Fitting an antibody to a mixed surface on a frog THD domain protein

How does an antibody hold a surface where charges, exposed backbone and greasy side chains lie side by side? Each asks for a different partner, and every polar group that gets buried needs something to replace the water it loses. That was the problem posed by this site, a stretch of loops and strands on a THD domain-containing protein from Neobatrachia.

The target sequence was: MDYLSGNRSLLHLVPKLIYSNASQDRTEISWKVFLKEGKSLEVEGKSVQVKHSGIYLIYSQVFYKDNTYTMGHIILRKKDGDSEDSDKLLSCIQSMPGDRALAYNTCYTSGVFRLCKGQTISLVIPRINATLDISSQATFLGIVRL

The starting antibody, a pair of heavy-chain and light-chain variable domains, was: VH: EVQLVESGGGLIQPGGSLRLSCAASGLTVSNSHMSWVRQAPGKGLEWVSVINTDGSTHYADSVKGRFTISRDNSKNTLYLQMNSLRAEDTAVYYCAREQGPDASWGQGTLVTVSS VL: DIQMTQSPSSLSASVGDRVTITCQASQDIYFYLNWYQQKPGKAPKLLIYDLKKLQTGVPSRFSGSGSGTDFTFTISSLQPEDIATYYCQQTKKHPFTFGQGTRLEIK

A model of the two together, with the target as the first chain:
Amino acid sequence: MDYLSGNRSLLHLVPKLIYSNASQDRTEISWKVFLKEGKSLEVEGKSVQVKHSGIYLIYSQVFYKDNTYTMGHIILRKKDGDSEDSDKLLSCIQSMPGDRALAYNTCYTSGVFRLCKGQTISLVIPRINATLDISSQATFLGIVRL
Amino acid sequence: EVQLVESGGGLIQPGGSLRLSCAASGLTVSNSHMSWVRQAPGKGLEWVSVINTDGSTHYADSVKGRFTISRDNSKNTLYLQMNSLRAEDTAVYYCAREQGPDASWGQGTLVTVSS
Amino acid sequence: DIQMTQSPSSLSASVGDRVTITCQASQDIYFYLNWYQQKPGKAPKLLIYDLKKLQTGVPSRFSGSGSGTDFTFTISSLQPEDIATYYCQQTKKHPFTFGQGTRLEIK
């Protein structure tokens, strides 16, 4: 009797490569799939495409190994094909210690958002050449359809 | 306790040179992002230069090519070599550690460029 | 270079008033913003770092908010010791430019 919906969809992503984008003064991450279920979410390089409208949990962690003053990351939502329409959904901010020997820190954030088909989600570090720990336990991005 | 003590300011004619020093205690200059910030009399703060922990440097456009930031790790001291001085370089020069919760400032040294 | 535009350039308020100072960046600086207080004859003192984090020992009447290019510094209930000039500073990209400053006086 109790067949629960097959509408469950999720991605848990871990880093593939880090890119410095000098024209936008930021560091970007391309992702590989650690866990995927369902069909509502597709990864495409640095972004996740939303295939079905709905309510989603987004979570992310970045591990910084960088002696730059302040680190952090932003979760961006971009409208379908329109590069001028980016929303900042989540903001994660982390001060780095002044002593080089202690310049390690992490920033985790999560939130719940209504997403529309055709939107994309990406993670951006608004400093170029950020030094990260890209191991799967340290840096990740997840999206879960609720 | 962190202390930053600037010295080397004074009166100089346009075109002259000065070297400012910042003696540090309670922090290690080579492990910190160290900067100079200046303030002309009656005016606001102007960021001048930084030397980062990895030794890289950056300068404001107004001083680029004329000023050089450096450090001597054995003396735990930051320097600003100022060449080709102009009247608009007249200011109190502050030495600072540029870090969020760890920010520290000296009391400043006055440089006056006047004929 | 990123320009920081502060307003007002000066203001007078009474003890107990809510005081608001704004700062606008010429480009998106995300959360890379500090606020400084400077009293006459003294070095600047960091009050707020990383947009809204209070420096140790700074009273809770001080706060920062905003995002992107538009930022606000607030004193919820002005005290006599708050007479000073206030500066915003961006730390997104070198040079780490300051706003022009806001001189605050008590009526």

Every complex here was a computer model, and every binding outcome a prediction drawn from such models, with nothing measured. Residue numbers run sequentially along each chain and follow no antibody numbering scheme. Each mutant was made from the running best and compared with it, beginning with the starting design.

The first mutant changed light-chain Asp28 to Val and light-chain Lys93 to Tyr, and it was predicted to impair binding severely. Asp28 had formed a salt bridge with target Lys88, while Lys93 had lain against target Asp25 and formed another. The new side chains were both uncharged, and the complex could no longer be modeled reliably. Lost charge pairing was a likely cause, though this mutant could not apportion the blame.

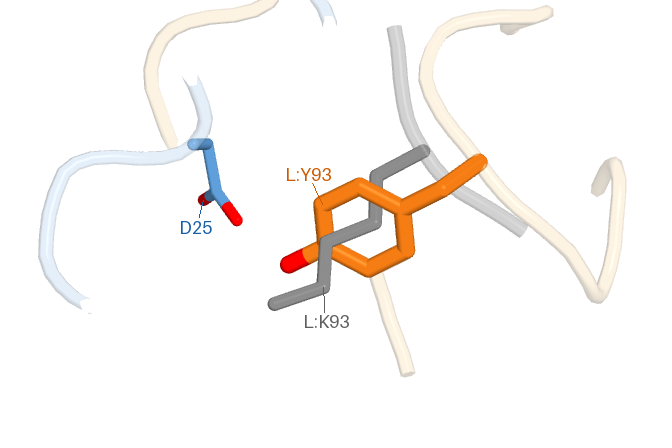
Light-chain Lys93 to Tyr beside target Asp25, with the old side chain in gray, the new one in orange and the target in blue. The close-ups each come from a single predicted structure, whose polar contacts are dashed; a bond that most other predictions lack is treated as absent in the text.

Light-chain Asp28 to Glu, together with light-chain Lys92 to Ile, was predicted to impair binding. Lys92 had rested on target Pro126 and hydrogen-bonded to the backbone at target Asp25 and Pro126, while its own backbone bonded to target Arg127. Isoleucine has no polar side chain to offer, and glutamate keeps the charge of aspartate but holds it farther out. Either might have mattered, and the model gave no dependable arrangement to inspect. The starting design stayed.

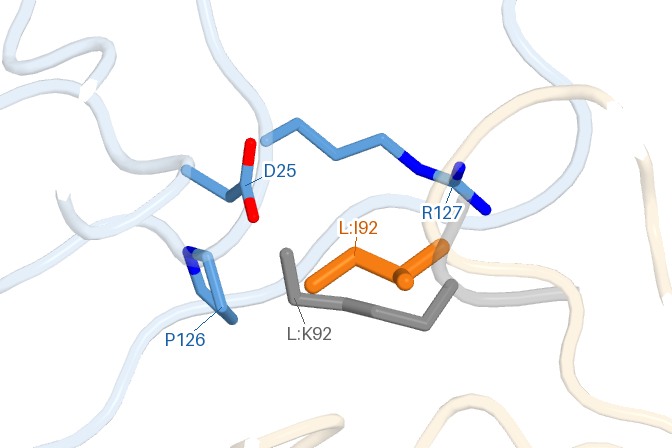
Light-chain Lys92 to Ile, with target Asp25, Pro126 and Arg127.

For heavy-chain Ser32 to Glu, the prediction was a large impairment of binding. The serine had only grazed target Gly98, yet with glutamate the antibody found no convincing placement. Target Asp99 lay close by, so I would infer that a longer, negative side chain was repelled or crowded there. A position that contributes little can still restrict what fits.

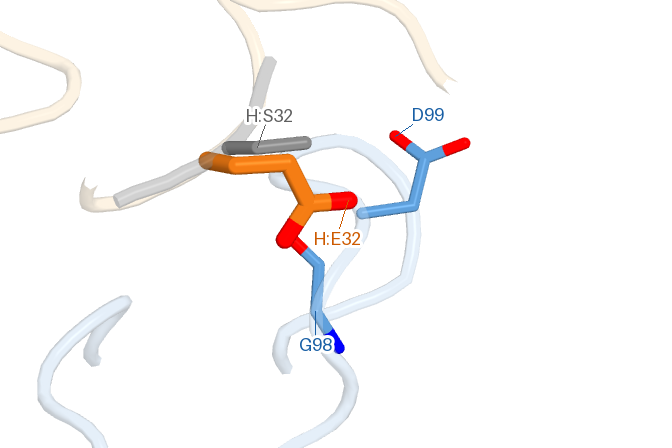
Heavy-chain Ser32 to Glu, laid onto the earlier design's pose, with target Gly98 and Asp99.

Light-chain Leu51 to Glu was predicted to improve binding, and it became the running best. Neither residue kept a steady contact with the target, so the differences all lay elsewhere. Heavy-chain Asn31 gained hydrogen bonds to target Arg100, and heavy-chain His33 gained one to target Asn67. Meanwhile hydrogen bonds were lost between heavy-chain Thr53 and target Arg100, heavy-chain Gln99 and target Met96, and light-chain Tyr32 and target Pro126. The effect was presumably indirect, and the contacts did not explain it.

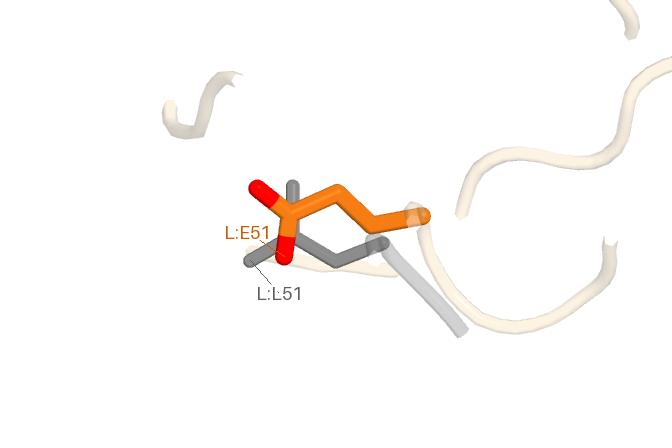
Light-chain Leu51 to Glu, with no target residue near enough to be drawn.

Next came heavy-chain Thr53 to Ser with light-chain Lys92 to Tyr, which left predicted binding about the same. Serine kept the hydrogen bond to target Asn67 and the contact with target Arg100, and added a backbone bond to that arginine. Tyrosine still lay on target Pro126 and bonded to target Asp25 and Arg127, losing only the bond to the proline's backbone. Both replacements seemed able to do most of the old work, but neither was carried forward.

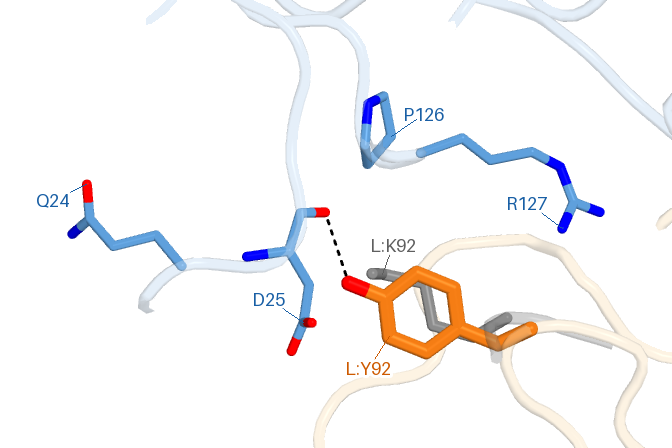
Light-chain Lys92 to Tyr, with target Gln24, Asp25, Pro126 and Arg127.

Changing heavy-chain Asp102 to Tyr was predicted to impair binding. The aspartate had hydrogen-bonded to the backbone of target Gly98, whereas the tyrosine merely brushed target Met96 and Pro97. Heavy-chain Asn31 and Thr53 also lost contacts with target Arg100, and heavy-chain Gln99 lost its bond to the backbone of target Tyr69. A compact carboxylate suits an exposed backbone amide, and swapping it for a ring apparently unsettled the neighbors too. The running best stood.

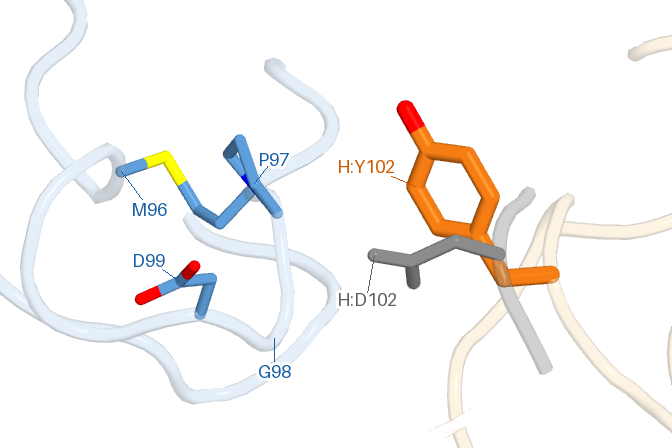
Heavy-chain Asp102 to Tyr, with target Met96, Pro97, Gly98 and Asp99.

Light-chain Phe31 to Arg, paired with light-chain Phe96 to Leu, was predicted to impair binding greatly. Phe31 had covered a nonpolar patch made of target Gly72, Ile74 and Ile93, and Phe96 had leaned on target Tyr69. The mutant yielded no trustworthy complex and was dropped. Putting a charge against two isoleucines looked like the costlier change, although the pairing left that unproven.

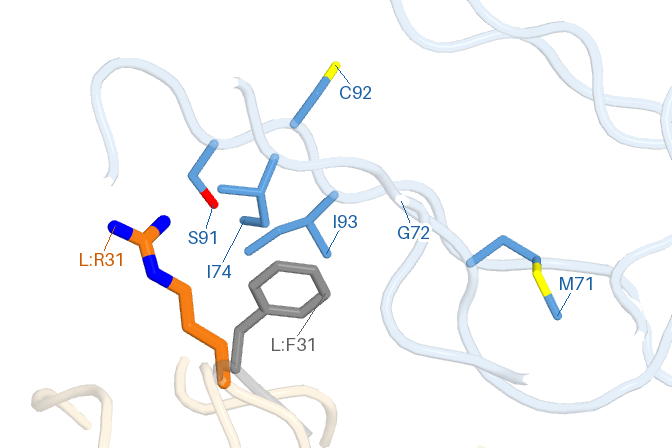
Light-chain Phe31 to Arg, laid onto the earlier design's pose, with target residues including Gly72, Ile74 and Ile93.

Light-chain Lys93 to Tyr then returned on its own, and it was predicted to impair binding sharply. Tyrosine could not replace the lysine's salt bridge to target Asp25, and again the model failed to settle on an arrangement. This edit alone was enough for a loss like that of the first mutant, which suggested that the positive charge mattered. Lysine stayed, and the separate value of light-chain Asp28 remained unknown.

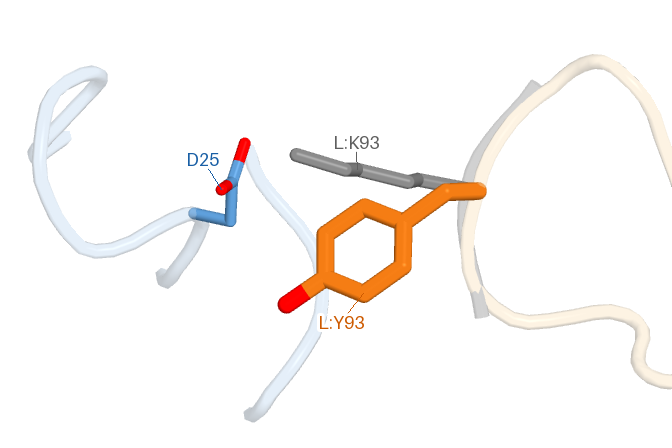
Light-chain Lys93 to Tyr as a single edit, beside target Asp25.

With light-chain Tyr32 to Phe and light-chain His94 to Phe, binding was predicted to improve, and both edits entered the running best. Phe32 lay against target Thr70, Pro126 and Arg127 just as the tyrosine had. Phe94 gave up the histidine's hydrogen bond to target Tyr69 but stayed against its ring. Elsewhere, heavy-chain Arg97 met target Gly98 and heavy-chain Gln99 gained contacts with target Met96 and Pro97, while heavy-chain Thr53 lost its bond to target Asn67 and light-chain Lys92 eased off target Pro126. Less polar rings may have been cheaper to bury, but neither edit could take the credit alone.

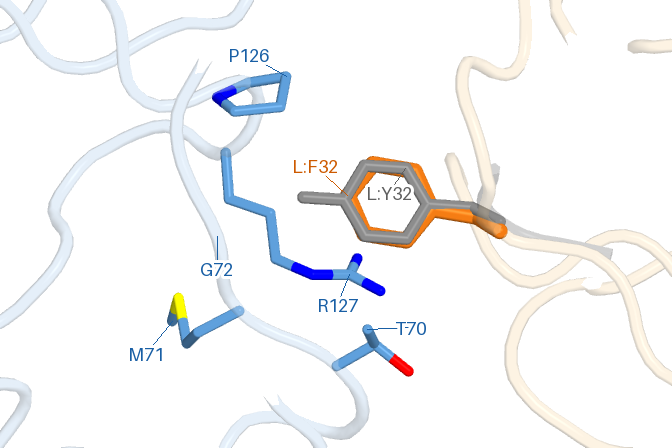
Light-chain Tyr32 to Phe, with target residues including Thr70, Pro126 and Arg127.

A mutant combining heavy-chain His33 to Gln and light-chain Lys92 to Asn was predicted to impair binding heavily. His33 had hydrogen-bonded to target Asn67 and pressed against both it and target Tyr69, but glutamine hardly reached Tyr69. Asn92 likewise lost the lysine's bonds to target Pro126 and Arg127, and heavy-chain Asn31 and Gln99 shed contacts as well. Polarity evidently could not stand in for shape and reach, though the share of each edit was unclear. Both were discarded.

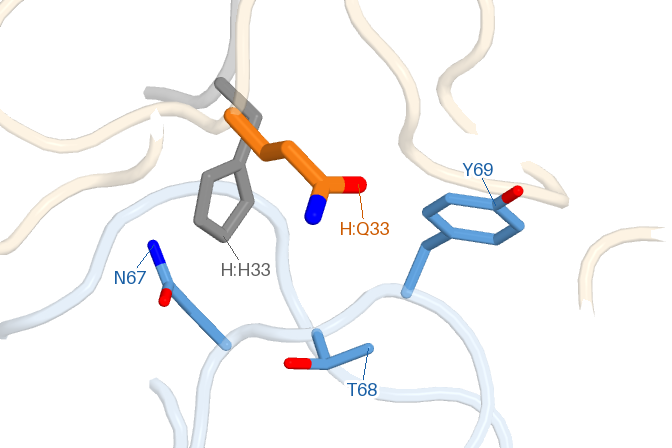
Heavy-chain His33 to Gln, with target Asn67, Thr68 and Tyr69.

Heavy-chain Gln99 to Val made little difference to predicted binding. The glutamine had hydrogen-bonded to the backbone at target Asn67, Tyr69, Met96 and Pro97, and valine kept only a nonpolar contact with Tyr69. Among other shifts, heavy-chain Thr53 regained its bond to target Asn67 and light-chain Phe94 slipped off Tyr69. Perhaps the glutamine's bonds did little more than repay the cost of shedding water. It was retained, but a rich set of contacts had proved a poor guide to importance.

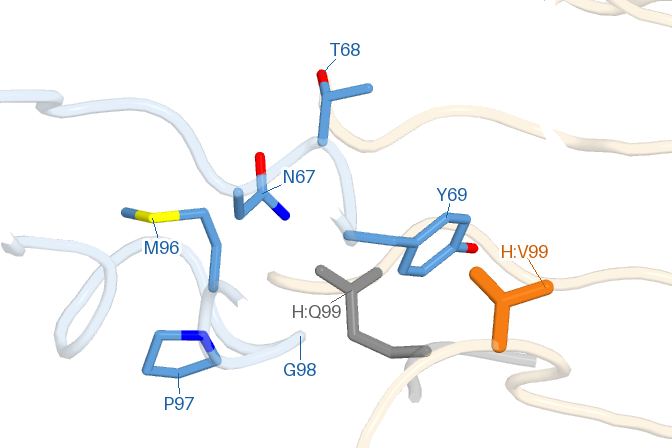
Heavy-chain Gln99 to Val, with target Asn67, Thr68, Tyr69, Met96, Pro97 and Gly98.

Heavy-chain Ser30 to Tyr left predicted binding essentially unchanged. Both side chains only skimmed target Arg100, although heavy-chain Gln99 picked up a bond to the backbone of target Thr68. This position seemed to sit at the rim, with room for a ring but little for it to hold. The running best kept its serine.

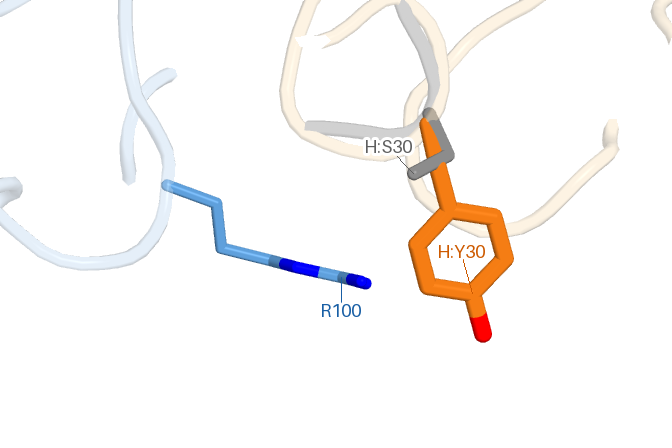
Heavy-chain Ser30 to Tyr, near target Arg100.

Lengthening heavy-chain Asn52 to Gln was predicted to improve binding, giving a new running best. The asparagine had scarcely met target Tyr69, and the glutamine had no lasting target contact at all. Next door, heavy-chain Thr53 recovered its hydrogen bond to target Asn67. The edit may have helped position the loop, but that same bond had returned in the Val99 mutant without a net benefit, so it was an incomplete explanation.

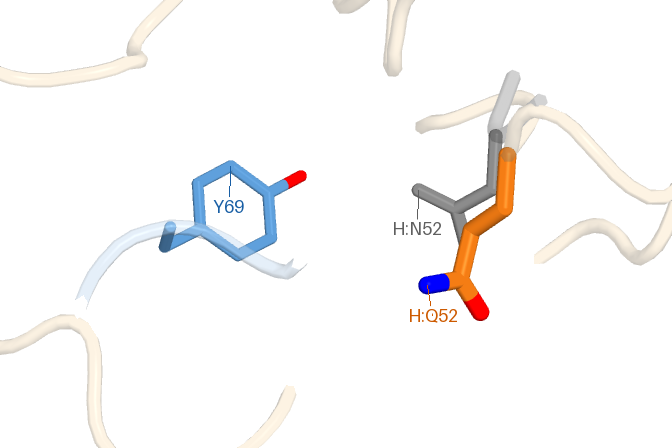
Heavy-chain Asn52 to Gln, near target Tyr69.

Light-chain Phe31 to Gln was predicted to impair binding and was set aside. The ring had spread across target Thr70, Gly72, Ile74 and Ile93, and glutamine reached only Ile93. Light-chain Lys92 also traded a bond to target Asp25 for one to target Arg127. This single edit agreed with the earlier arginine mutant: the patch appeared to want a broad, nonpolar face, which neither flexible polar side chain supplied.

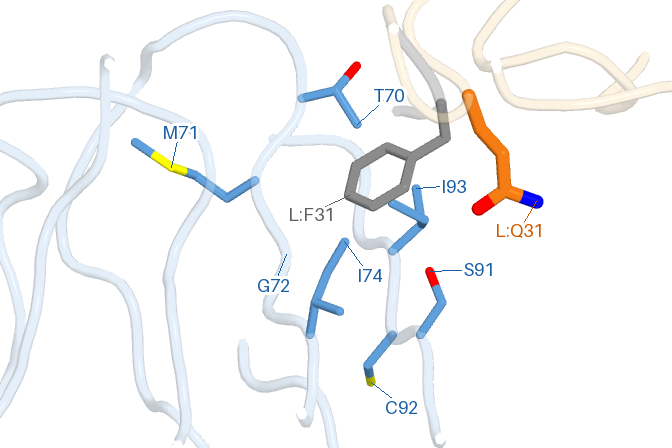
Light-chain Phe31 to Gln, with target residues including Thr70, Gly72, Ile74 and Ile93.

Heavy-chain Ser32 to Asn, along with light-chain Phe96 to Ile, was predicted to improve binding, and both were carried forward. Where serine had made only glancing contacts, asparagine hydrogen-bonded to the backbone of target Asp99. Isoleucine kept the contact with target Tyr69. Heavy-chain Asn31 settled against target Arg100 and heavy-chain His33 engaged target Thr68, while heavy-chain Arg97 left target Gly98. A short, neutral amide plausibly suited a spot where glutamate had fared badly, though the isoleucine may have contributed too.

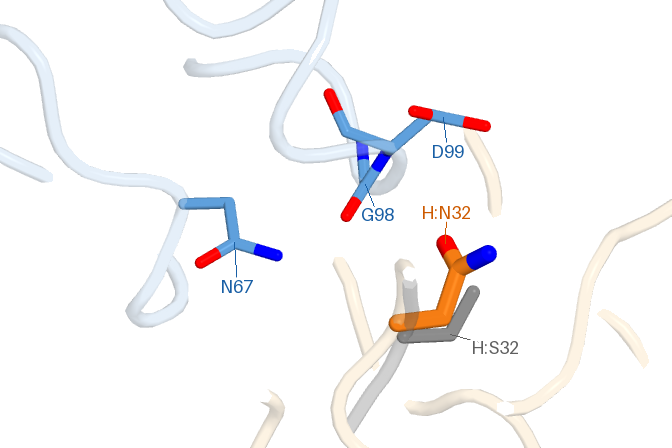
Heavy-chain Ser32 to Asn, with target Asn67, Gly98 and Asp99.

Heavy-chain Asn31 to Val with light-chain Lys92 to Gly was predicted to impair binding drastically. Asn31 had hydrogen-bonded to target Asn67, Asp99 and Arg100, and Lys92 had rested on target Pro126 while bonding to the backbone there and at target Asp25. Valine has no polar side chain and glycine has no side chain at all. No credible complex emerged, probably because the hold had loosened at one or both sites, and the running best was kept.

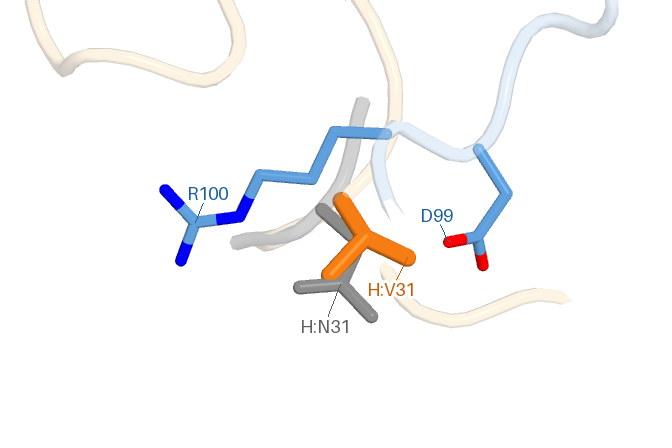
Heavy-chain Asn31 to Val, laid onto the earlier design's pose, with target Asp99 and Arg100.

The best design overall therefore carried heavy-chain Ser32 to Asn and Asn52 to Gln, with light-chain Tyr32 to Phe, Leu51 to Glu, His94 to Phe and Phe96 to Ile. It was predicted to bind far better than the starting design, and its interface was modeled with confidence.

Its sequences were: VH: EVQLVESGGGLIQPGGSLRLSCAASGLTVSNNHMSWVRQAPGKGLEWVSVIQTDGSTHYADSVKGRFTISRDNSKNTLYLQMNSLRAEDTAVYYCAREQGPDASWGQGTLVTVSS VL: DIQMTQSPSSLSASVGDRVTITCQASQDIYFFLNWYQQKPGKAPKLLIYDEKKLQTGVPSRFSGSGSGTDFTFTISSLQPEDIATYYCQQTKKFPITFGQGTRLEIK

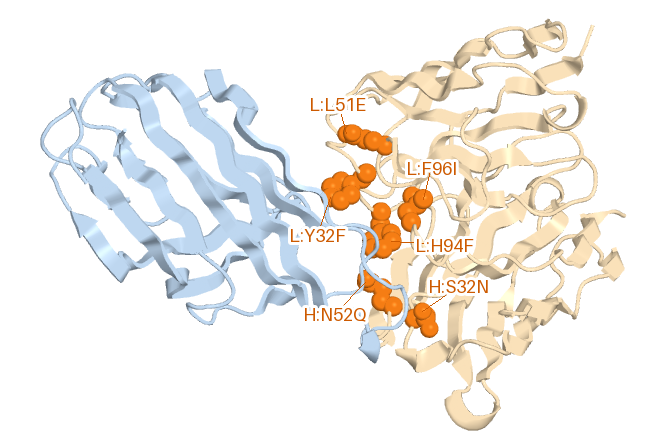
The whole final complex, with the target in pale blue, the antibody in pale orange and the side chains that differ from the start as orange spheres.

So what did this target want? The single edits gave the clearest answers: the predictions favored a positive lysine at light-chain 93 facing target Asp25, a broad nonpolar ring at light-chain 31 over target Ile74 and Ile93, and a compact aspartate at heavy-chain 102 against the backbone of target Gly98. They also favored light-chain Glu51 and heavy-chain Gln52, for reasons that seemed indirect.

With less certainty, since these edits came in pairs, the predictions favored short amides at heavy-chain 31 and 32 and a histidine at heavy-chain 33, serving the polar groups around target Asn67, Asp99 and Arg100. They favored nonpolar side chains at light-chain 94 and 96 against target Tyr69, and phenylalanine at light-chain 32 with a long or large residue at light-chain 92 beside target Pro126. Light-chain Asp28 kept its pairing with target Lys88, while heavy-chain 30 and 99 tolerated the changes tried. What the predictions argued against was a negative charge at heavy-chain 32, a tyrosine in place of light-chain Lys93 or heavy-chain Asp102, and a polar side chain on the isoleucine patch.